# Reading a nanobody's grip on the sulfur carrier protein ThiS

Look first at the surface the binder covers. It is the face of a small protein, running along the edges of neighbouring strands and out to the flexible tail at the chain's end. Most of it is greasy, with an acidic side chain set among the hydrophobic ones and exposed backbone near the tail. The target is ThiS, the sulfur carrier protein from a Hydrogenedentes bacterium, which in bacteria carries sulfur for making thiamin. The binder is a nanobody, a single antibody domain that reaches out with three loops, CDR1, CDR2 and CDR3.

Every structure here, and every change in binding, is computed; none has been measured.

Target, ThiS: MMTESITIIVNGESKTLAPETTLSMLLDDLGIDQQTTVALRNEEIVERAAFAQTKLEQGDTLELVAFVRGG

Starting nanobody: QVQLQESGGGSVQAGGSLRLSCVASGSISSIIATDWYRQAPGKQRELVAGIFSVGVAYYGDFVKGRFTISRDNAKNTVYLQMDSLKPEDTAVYYCAASFKGSISPDDPYWGHGTQVTVSS

Structure prediction before any mutation:
């Protein structure tokens, strides 16, 4: 049976995504500036250059941390 | 609610070392990452280093190789070891925490900062 969506954990919260969603696509959907984001996927840093090629999979765990540019 | 206390700042001559500490207390199980930032007068805050609660570290581009971030889970403390300090490292250094419960990252919770001054 085929599944039309995947479920991942982002910063401790469940999120349902279309199949074949990349990390870059997810960040765009969330309105997050990729230039200032550190991403940890399944306990491994994803380099920014790889965001567009990183296909998210069912059960992935993401931790996202944004850089801030002062107060 | 979380509290962050920085310590370890001070004055040192160029080439010296300092170790900054950030002690977290309160609802610390909600923390996903702890970062060190710095802000020099007239400049924006910039990321120095960070560490995820699972122990994976990351570093800002400008301080790579001279600074090391680490954590001691028994003491709920994150350290920034700063070696080979230069006058351009002079700044207020801030500890910051990022939390579970957000789909997108929000601004971190900030400590009060600790002054680091490097003299030539």
């Amino acid at each position: 049976m085929m599944t039309e969506s995947i479920t991942i954990i982002v910063n401790g919260e469940s999120k349902t995504l279309a199949p074949e969603t990349t990390l870059s696509m997810l960040l765009d959907d969330l309105g997050i500036d990729q230039q200032t984001t550190v991403a940890l996927r399944n306990e491994e840093i994803v380099e920014r250059a790889a965001f567009a090629q990183t296909k998210l999979e069912q059960g992935d765990t993401l931790e996202l941390v944004a850089f801030v540019r002062g107060g | 609610q979380v509290q962050l206390q920085e310590s370890g700042g001070g004055s040192v001559q160029a080439g010296g070392s300092l170790r900054l500490s950030c002690v977290a207390s309160g609802s610390i199980s909600s923390i996903i990452a702890t970062d060190w930032y710095r802000q020099a007068p007239g400049k924006q805050r910039e990321l120095v280093a960070g560490i995820f609660s699972v122990g994976v570290a990351y570093y800002g581009d400008f301080v790579k190789g001279r600074f090391t971030i680490s954590r001691d889970n028994a003491k709920n403390t994150v350290y920034l070891q700063m070696d080979s300090l230069k006058p351009e490292d002079t700044a207020v250094y801030y500890c910051a925490a990022s939390f579970k419960g957000s789909i997108s990252p929000d601004d971190p919770y900030w400590g009060h900062g600790t002054q680091v001054t490097v003299s030539s």

Both chains are numbered straight along the sequence shown, not by an antibody scheme. In the starting model, the binder's Phe52 covers the target's Val38, Leu40, Glu63 and Val65. Framework residues Tyr37, Leu47 and Trp110 attend to the target's tail, around Phe67 and Val68. Each candidate changes the running best, which at first is this starting design.

## The three loops along the target's strands

Is it true that Ile32Val, Tyr58Lys, Ser104Arg and Pro105Leu together would leave binding to the target unaffected? In the running best, the binder's Ile32 lies against the target's Asn11 and Glu63, and Tyr58 against Val38. Ser104 only comes near Leu30, while Pro105 covers the target's Ile32 and Ala66.

Prediction: No, binding would drop, and by a large margin. The running best stays. The model finds no dependable placement for the new side chains, so there are no new contacts to read. One likely cost is Lys58, which would bring a charge to greasy Val38, but four swaps arrive together and none can be singled out.

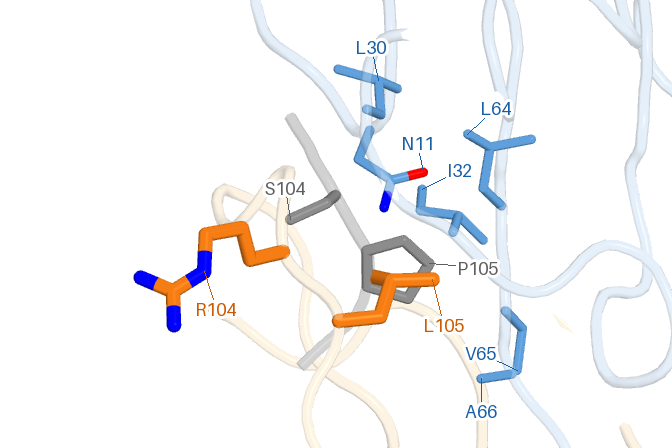
Pro105Leu and Ser104Arg, with the old side chains in gray, the new ones in orange and target residues including Leu30, Ile32 and Ala66 in blue. These views use one predicted model apiece and draw its polar contacts as dashes; the description keeps to bonds found in a majority of the models.

Does combining Val56Ala, Tyr58Leu, Lys100Trp and Ser102Asn render the binder less effective at binding the target? Val56 nestles against the target's Leu40 and Ile45, and Tyr58 against Val38. Lys100 and Ser102 both pass close to Asn11 without settling on it.

Prediction: Yes, far less effective, so the running best is unchanged. Again the modelled complex is too uncertain to yield contacts. Ala56 is smaller than valine and probably covers less of the greasy patch at Leu40 and Ile45, though the other swaps may matter as much.

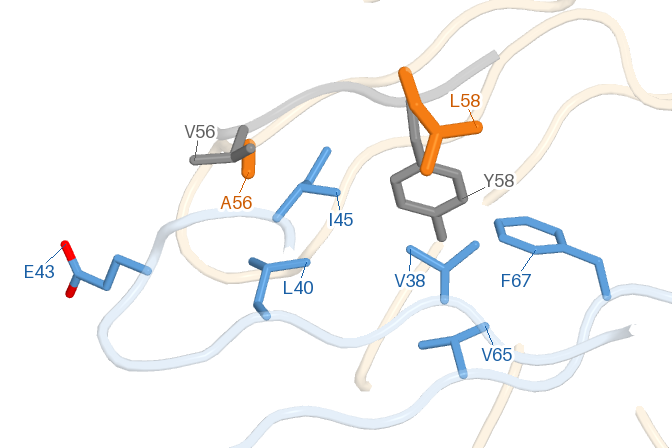
Tyr58Leu and Val56Ala beside the target's Val38, Leu40 and Ile45.

Does the Ile32Ala, Lys100Arg variant lose affinity for the target? The binder's Ile32 still rests on Asn11 and Glu63, and Lys100 still hovers by Asn11.

Prediction: Yes, affinity is lost, and the running best stands. Ala32 keeps only a faint contact with Glu63. Arg100 forms a salt bridge with that same Glu63, and the binder's Ala33 now meets Val65. The new pairing of opposite charges evidently does not make up for whatever is lost, and the contacts do not say which swap is responsible.

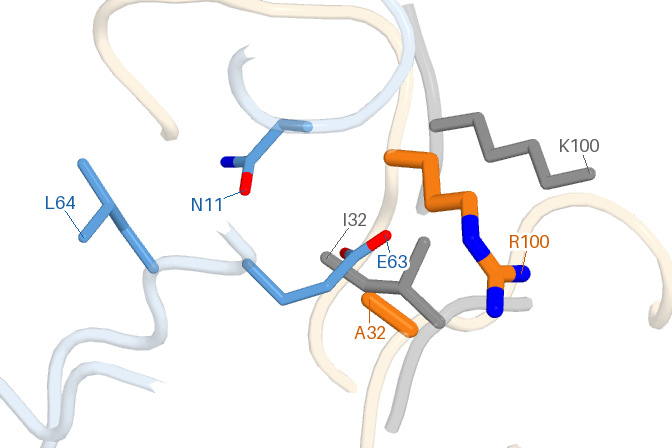
Ile32Ala and Lys100Arg near the target's Asn11, Glu63 and Leu64.

Choose one label for the set Ile32Tyr, Ala33Gly, Phe52Tyr and Pro105Leu: beneficial, detrimental, or neutral. Ile32 and Pro105 hold the places already described. Ala33 just reaches Val65, and Phe52 spreads over Val38, Leu40, Glu63 and Val65.

Prediction: Detrimental, strongly so. The running best remains, and the new side chains have no reliable modelled position. Tyr52 would carry a polar hydroxyl into a mostly greasy patch, which may hurt, but this set cannot separate that from its three companions.

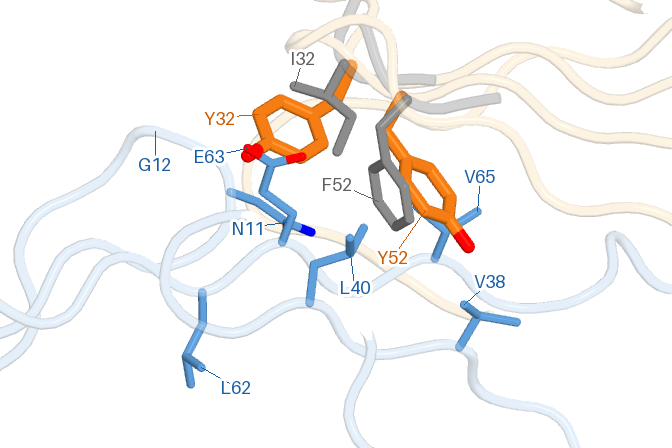
Phe52Tyr and Ile32Tyr near target residues including Asn11, Val38, Leu40, Glu63 and Val65.

## The outer reach of CDR2 and CDR3

Is it true that Val54Tyr with Ile103Asn would leave binding to the target unaffected? Val54, in CDR2, lightly grazes the target's Leu40 and Glu43. Ile103, in CDR3, is tucked against Leu30.

Prediction: No, binding would drop sharply, and the running best is kept. Tyr54 now leans on Glu63, and Asn103 lies against Lys15 instead of Leu30. Ala33 picks up Val65, but the backbone hydrogen bond between the binder's Gly101 and the target's Asn11 disappears. Polar asparagine is probably a poor stand-in for isoleucine's greasy contact, though Tyr54 may share the blame.

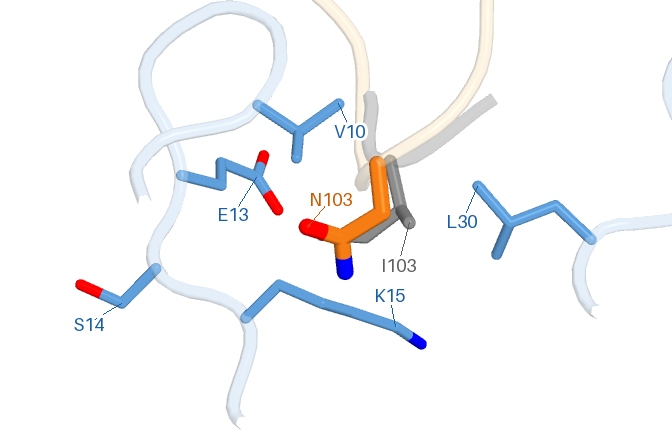
Ile103Asn among the target's Val10, Glu13, Lys15 and Leu30.

Does pairing Val54Thr with Ile103Arg render the binder less effective at binding the target? The old residues are the same two: Val54 near Leu40 and Glu43, Ile103 against Leu30.

Prediction: Yes, less effective, and the running best does not change. Thr54 stays loosely near Leu40. Arg103 skirts the target's Val10, Glu13 and Ile32 without firm packing. A charged side chain has likely replaced a useful greasy one, and although Glu13 is close, no salt bridge appears.

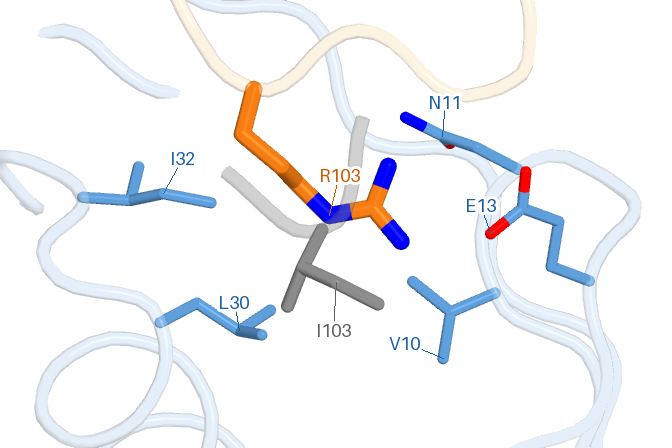
Ile103Arg near the target's Val10, Glu13, Leu30 and Ile32, with the old binder laid onto the new pose.

## From CDR1 and CDR2 to the target's tail

Does the Ile32Ala, Pro108Leu variant lose affinity for the target? Ile32 sits on Asn11 and Glu63, and Pro108, late in CDR3, sits on Val68.

Prediction: No, it gains affinity. Both swaps are carried forward into a new running best. Ala32 now only skims Val65, and Leu108 lies loosely by Ala66 and Val68. Around them, Ala33 closes on Val65 and Pro105 extends to Phe67 and Val68, while the Gly101 backbone bond to Asn11 is lost. The smaller Ala32 may let the loops resettle. Since Ile32Ala also appeared in a weaker pairing, the benefit may depend on Pro108Leu or on the combination.

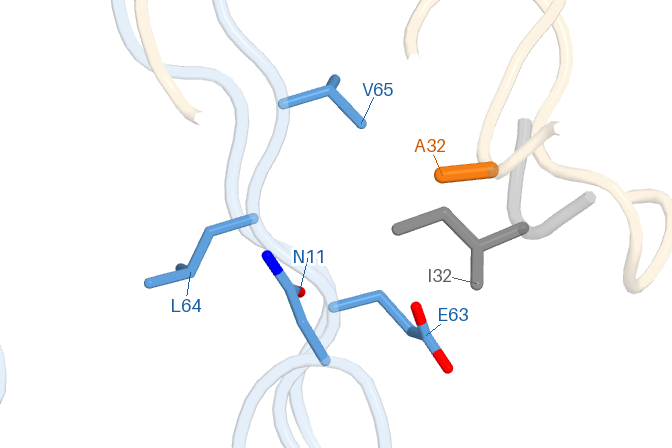
Ile32Ala near the target's Asn11, Glu63, Leu64 and Val65.

Choose one label for Asp35Glu together with Tyr58Phe: beneficial, detrimental, or neutral. Asp35, at the end of CDR1, only approaches Ala66. Tyr58, in CDR2, covers Val38.

Prediction: Beneficial, and both swaps join the running best. Glu35 comes within reach of Val65, Ala66 and Phe67, and Phe58 covers Val38 and Val65. Elsewhere, the side chain of Ser98 hydrogen-bonds to the backbone of Ala66, the backbone of Lys100 bonds to Asn11, and Ile103 reaches Val65. Phenylalanine has no hydroxyl to place against these greasy residues, a plausible advantage, but the share due to Glu35 is unknown.

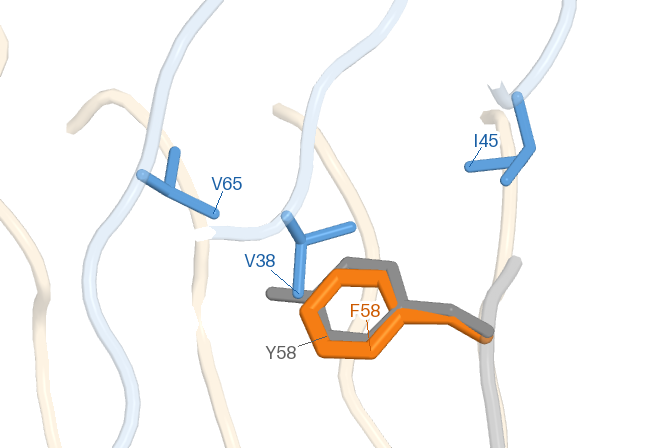
Tyr58Phe beside the target's Val38, Ile45 and Val65.

Is it true that Val56Ser with Leu108Ile would leave binding to the target unaffected? Val56 fills in against Leu40 and Ile45, and Leu108 now rests on Ala66.

Prediction: No, binding would drop, and neither swap is kept. The side chain of Ser56 bonds to the backbone of Glu43 and still meets Ile45, but Leu40 is given up. Ile108 makes only loose contact with Ala66, Phe67 and Val68. Phe58 moves from Val65 to Ile45, Ile103 gains Ala66, and both Ala33's contact with Val65 and Ser98's bond are lost. Small, polar serine probably serves the greasy patch less well than valine, with Ile108 a possible contributor.

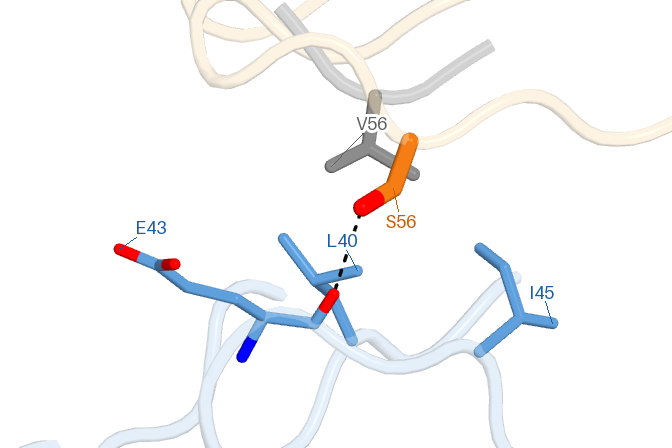
Val56Ser beside the target's Leu40, Glu43 and Ile45.

## CDR3 across the target's Ile32 and Val65

Does combining Ile28Val, Ser98Ala, Phe99Leu and Ile103Val render the binder less effective at binding the target? Ile28 and Phe99 have no lasting contact with the target. Ser98 sits on Val65 and bonds through its side chain to the backbone of Ala66. Ile103 covers the target's Ile32, Leu64 and Val65.

Prediction: No, more effective. All four swaps enter the running best. Ala98 keeps Val65 without the hydrogen bond, and Val103 keeps only the target's Ile32. Val28 and Leu99 still make no steady contact. Glu35 now settles on Phe67, Phe58 trades Val65 for Ile45, and the Lys100 backbone bond is lost. These contacts do not clearly explain the gain; a looser, less crowded fit under the shorter side chains is only a possibility.

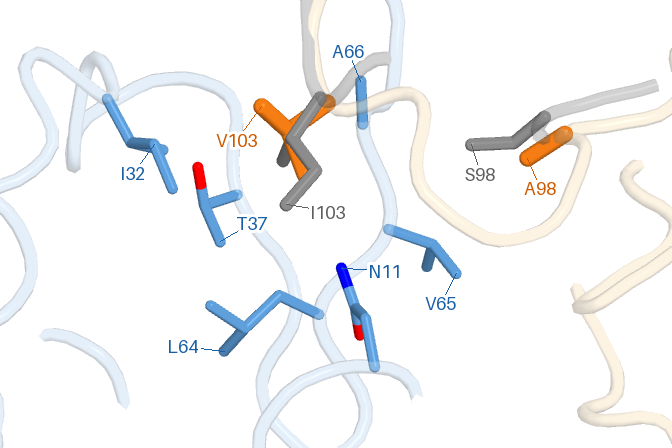
Ile103Val and Ser98Ala near the target's Ile32, Leu64, Val65 and Ala66.

Does the variant with Phe52Trp, Gly101Asn, Val103Ile and Ser104Met lose affinity for the target? Phe52 now covers Val38, Leu40, Ile45, Glu63 and Val65. Gly101 brushes Asn11, Val103 holds the target's Ile32, and Ser104 brushes Ala66.

Prediction: Yes, affinity is lost, and the running best is unchanged. Trp52 keeps all of phenylalanine's partners and adds Ala39. Ile103 regains Leu64 and Val65, Met104 stays loosely by Ala66, and Asn101 has no steady contact. Phe58 returns to Val65 from Ile45, and the Lys100 backbone bond to Asn11 comes back. More contact is not enough here; the added bulk may fit poorly, but no single swap can be blamed.

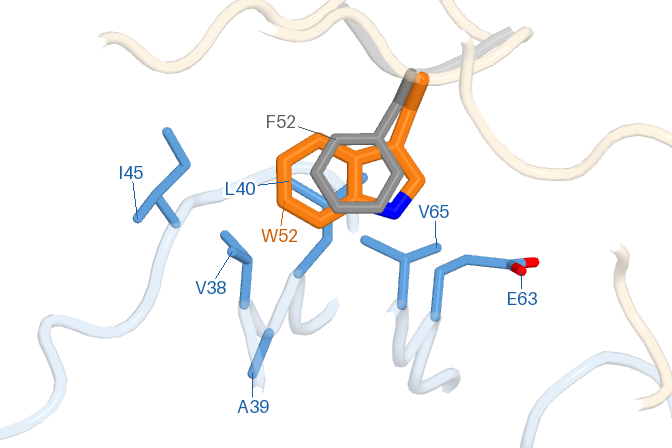
Phe52Trp over the target's Val38, Ala39, Leu40, Ile45, Glu63 and Val65.

## Positions 35, 58 and 103

Choose one label for Glu35Met with Ser102Val: beneficial, detrimental, or neutral. Glu35 lies against Phe67, and Ser102 comes near Leu64 and Ala66.

Prediction: Detrimental, so the running best stays. Met35 still lies against Phe67, while Val102 loses steady contact. Val103 gains Val65 and Ala66, and Pro105 lets go of Thr36. Methionine lacks glutamate's charge, which may matter, although Ser102Val could also be at fault.

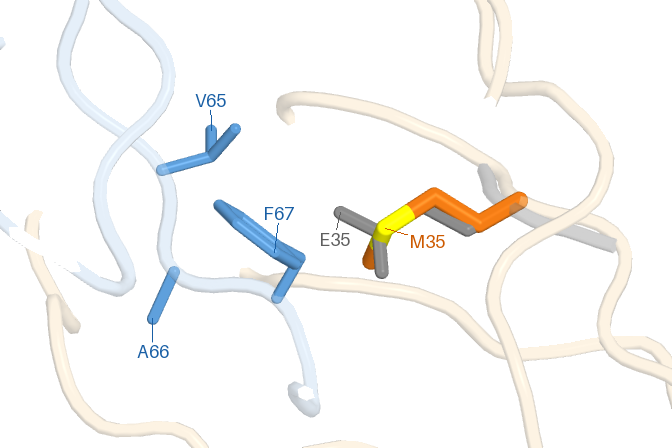
Glu35Met beside the target's Val65, Ala66 and Phe67.

Is it true that Ala33Ile with Glu35Phe would leave binding to the target unaffected? Ala33 meets Val65, and Glu35 meets Phe67.

Prediction: No, binding would drop by a large margin, and the running best holds. Ile33 keeps Val65, and Phe35 covers both Val65 and Phe67. Yet Phe52 and Ala98 lose Val65, and Phe58 loses Ile45. The two larger side chains probably crowd their neighbours off the surface.

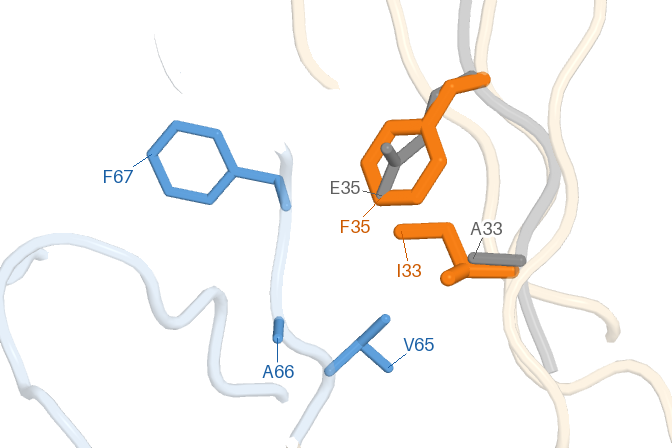
Glu35Phe and Ala33Ile beside the target's Val65, Ala66 and Phe67.

Does pairing Ser102Asn with Val103Leu render the binder less effective at binding the target? Ser102 is near Leu64 and Ala66, and Val103 is set on the target's Ile32.

Prediction: Yes, less effective, and the running best is retained. Asn102 stays near Ala66 alone. Leu103 spreads over the target's Ile32, Leu64 and Val65. That wider greasy contact does not pay off, perhaps because leucine is too large for the spot, but Asn102 may also contribute.

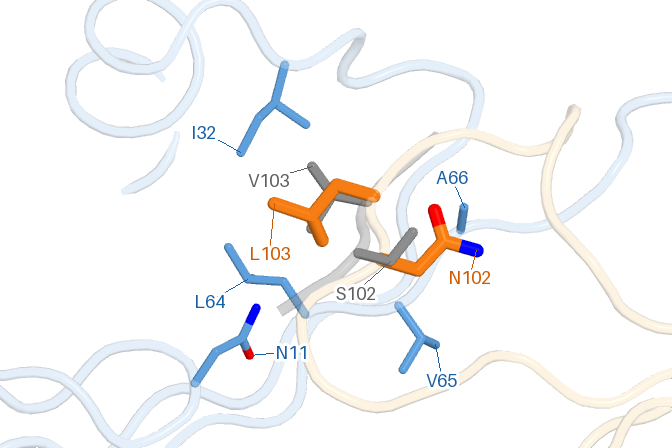
Val103Leu and Ser102Asn near the target's Ile32, Leu64, Val65 and Ala66.

Does the variant with Ala32Ile, Phe58Tyr, Ala98Ser and Val103Ile, which restores the starting residue at all four positions, lose affinity for the target? Ala32 only skims Val65, Phe58 covers Val38 and Ile45, Ala98 meets Val65, and Val103 meets the target's Ile32.

Prediction: Yes, much affinity is lost, and the running best is untouched. The binder's Ile32 takes up Asn11 and Val65, Ser98 keeps Val65, and Ile103 adds Leu64. Tyr58 keeps Val38 but not Ile45. Tyr37 gains Phe67 and Gln44 gains Gly70, while Glu35 leaves Phe67 and Pro105 leaves Thr36 and Phe67. Tyrosine's hydroxyl may suit the greasy patch poorly, but the loss belongs to the set.

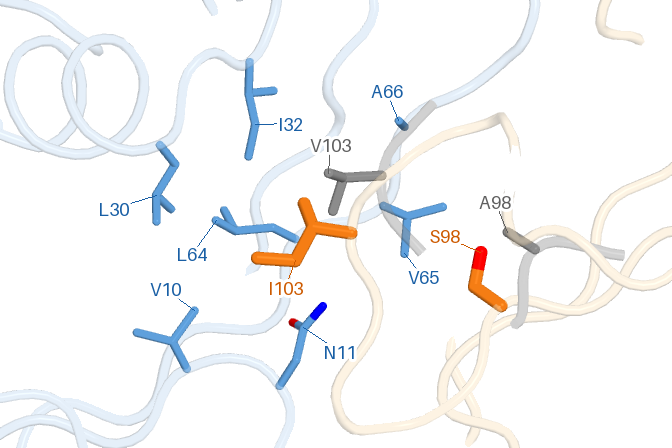
Val103Ile and Ala98Ser near target residues including Asn11, Ile32, Leu64 and Val65.

Choose one label for Glu35Tyr with Val103Ile: beneficial, detrimental, or neutral. Glu35 is on Phe67, and Val103 on the target's Ile32.

Prediction: Detrimental, by a wide margin; the running best stays. Tyr35 keeps Phe67, and its side chain bonds to the backbone of Ala66. Ile103 keeps the target's Ile32. Gln44 gains Gly71 and Leu108 gains Phe67 and Val68, but Leu47 loses Phe67. A bulky, uncharged ring is probably a poor replacement for glutamate, even with a hydrogen bond, though Ile103 may add to the loss.

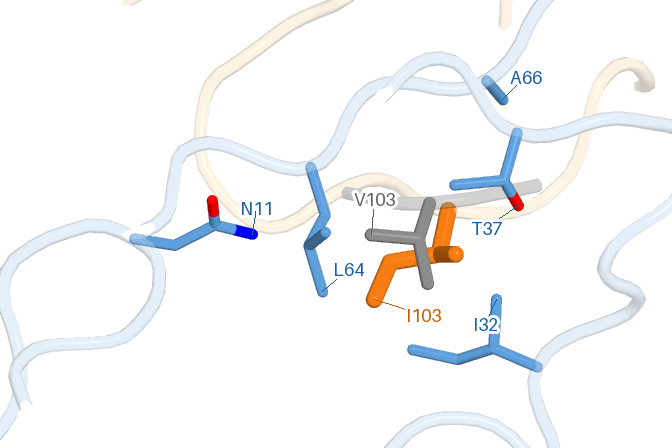
Val103Ile near the target's Asn11, Ile32, Leu64 and Ala66.

Is it true that Glu35Asp with Phe58Tyr, which also restores starting residues, would leave binding to the target unaffected? Glu35 lies on Phe67, and Phe58 on Val38 and Ile45.

Prediction: No, binding would drop, and the running best is kept. Asp35 merely nears Ala66, while Tyr58 holds both old partners. Aspartate has the right charge but is shorter, which may explain the lost contact with Phe67. Tyrosine's added hydroxyl may cost something too.

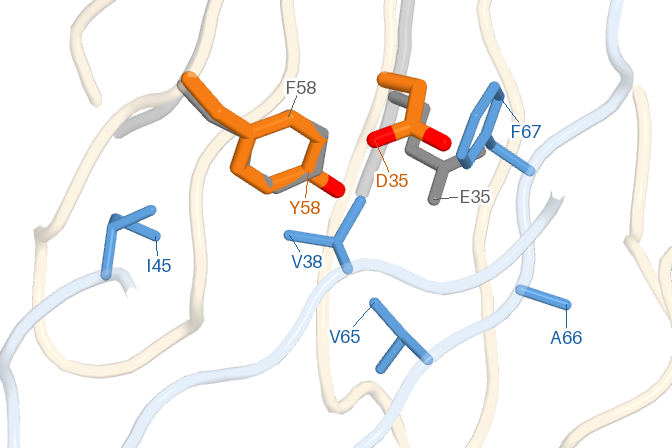
Phe58Tyr and Glu35Asp near the target's Val38, Ile45, Ala66 and Phe67.

Does combining Val54Trp, Phe58Trp, Val103Pro and Ser104Thr render the binder less effective at binding the target? Val54 skims Leu40 and Glu43, Phe58 covers Val38 and Ile45, Val103 covers the target's Ile32, and Ser104 is close to Ala66.

Prediction: Yes, far less effective, and the running best survives. No trustworthy placement emerges, so the new contacts are unknown. Proline stiffens a backbone and tryptophan is much bulkier than the residues it replaces; either could disturb the fit.

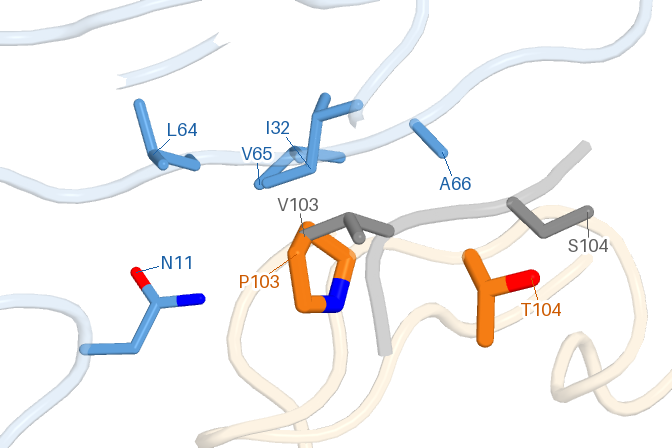
Val103Pro and Ser104Thr near the target's Asn11, Ile32, Leu64, Val65 and Ala66.

## The assembled interface

The overall best is the design that took in Ile28Val, Ile32Ala, Asp35Glu, Tyr58Phe, Ser98Ala, Phe99Leu, Ile103Val and Pro108Leu. It is predicted to bind far better than the starting nanobody, and its modelled interface is confident.

Final nanobody: QVQLQESGGGSVQAGGSLRLSCVASGSVSSIAATEWYRQAPGKQRELVAGIFSVGVAFYGDFVKGRFTISRDNAKNTVYLQMDSLKPEDTAVYYCAAALKGSVSPDDLYWGHGTQVTVSS

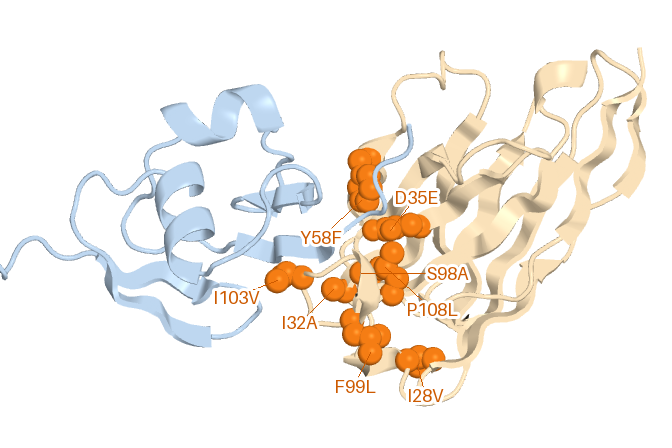
The whole final complex, with the target in pale blue, the binder in pale orange and the side chains that differ from the start as orange spheres.

## What this target wants from a binder

The predictions favor a greasy CDR2 over the target's Val38, Leu40 and Ile45. Phe52, Val56 and Phe58 carry this patch. Tyrosine or tryptophan at 52, alanine or serine at 56, and lysine, leucine, tyrosine or tryptophan at 58 appear only in weaker sets or, for Tyr58, in the weaker start as well.

Near the target's Val65 and Phe67, they favor small Ala33 and Ala98 with Glu35 between loop and tail. Glutamate offers both charge and length; aspartate, methionine, phenylalanine and tyrosine all accompany losses. Ala32 does well in the final setting, though it also appeared in a losing pair.

In CDR3, a modest greasy residue, Val103, suits the target's Ile32. Polar, charged, larger or proline replacements all sit in losing sets. Pro105 spans Thr36, Ala66, Phe67 and Val68 and is best kept, since leucine there came only with large losses. The framework's Tyr37, Gln44, Leu47 and Trp110 hold the tail and were never varied.

What should a designer avoid? Mainly charge or extra polarity on the greasy patches, and bulk added just to gain contact. Every candidate combined several swaps, so these are preferences to test one at a time, not proven rules.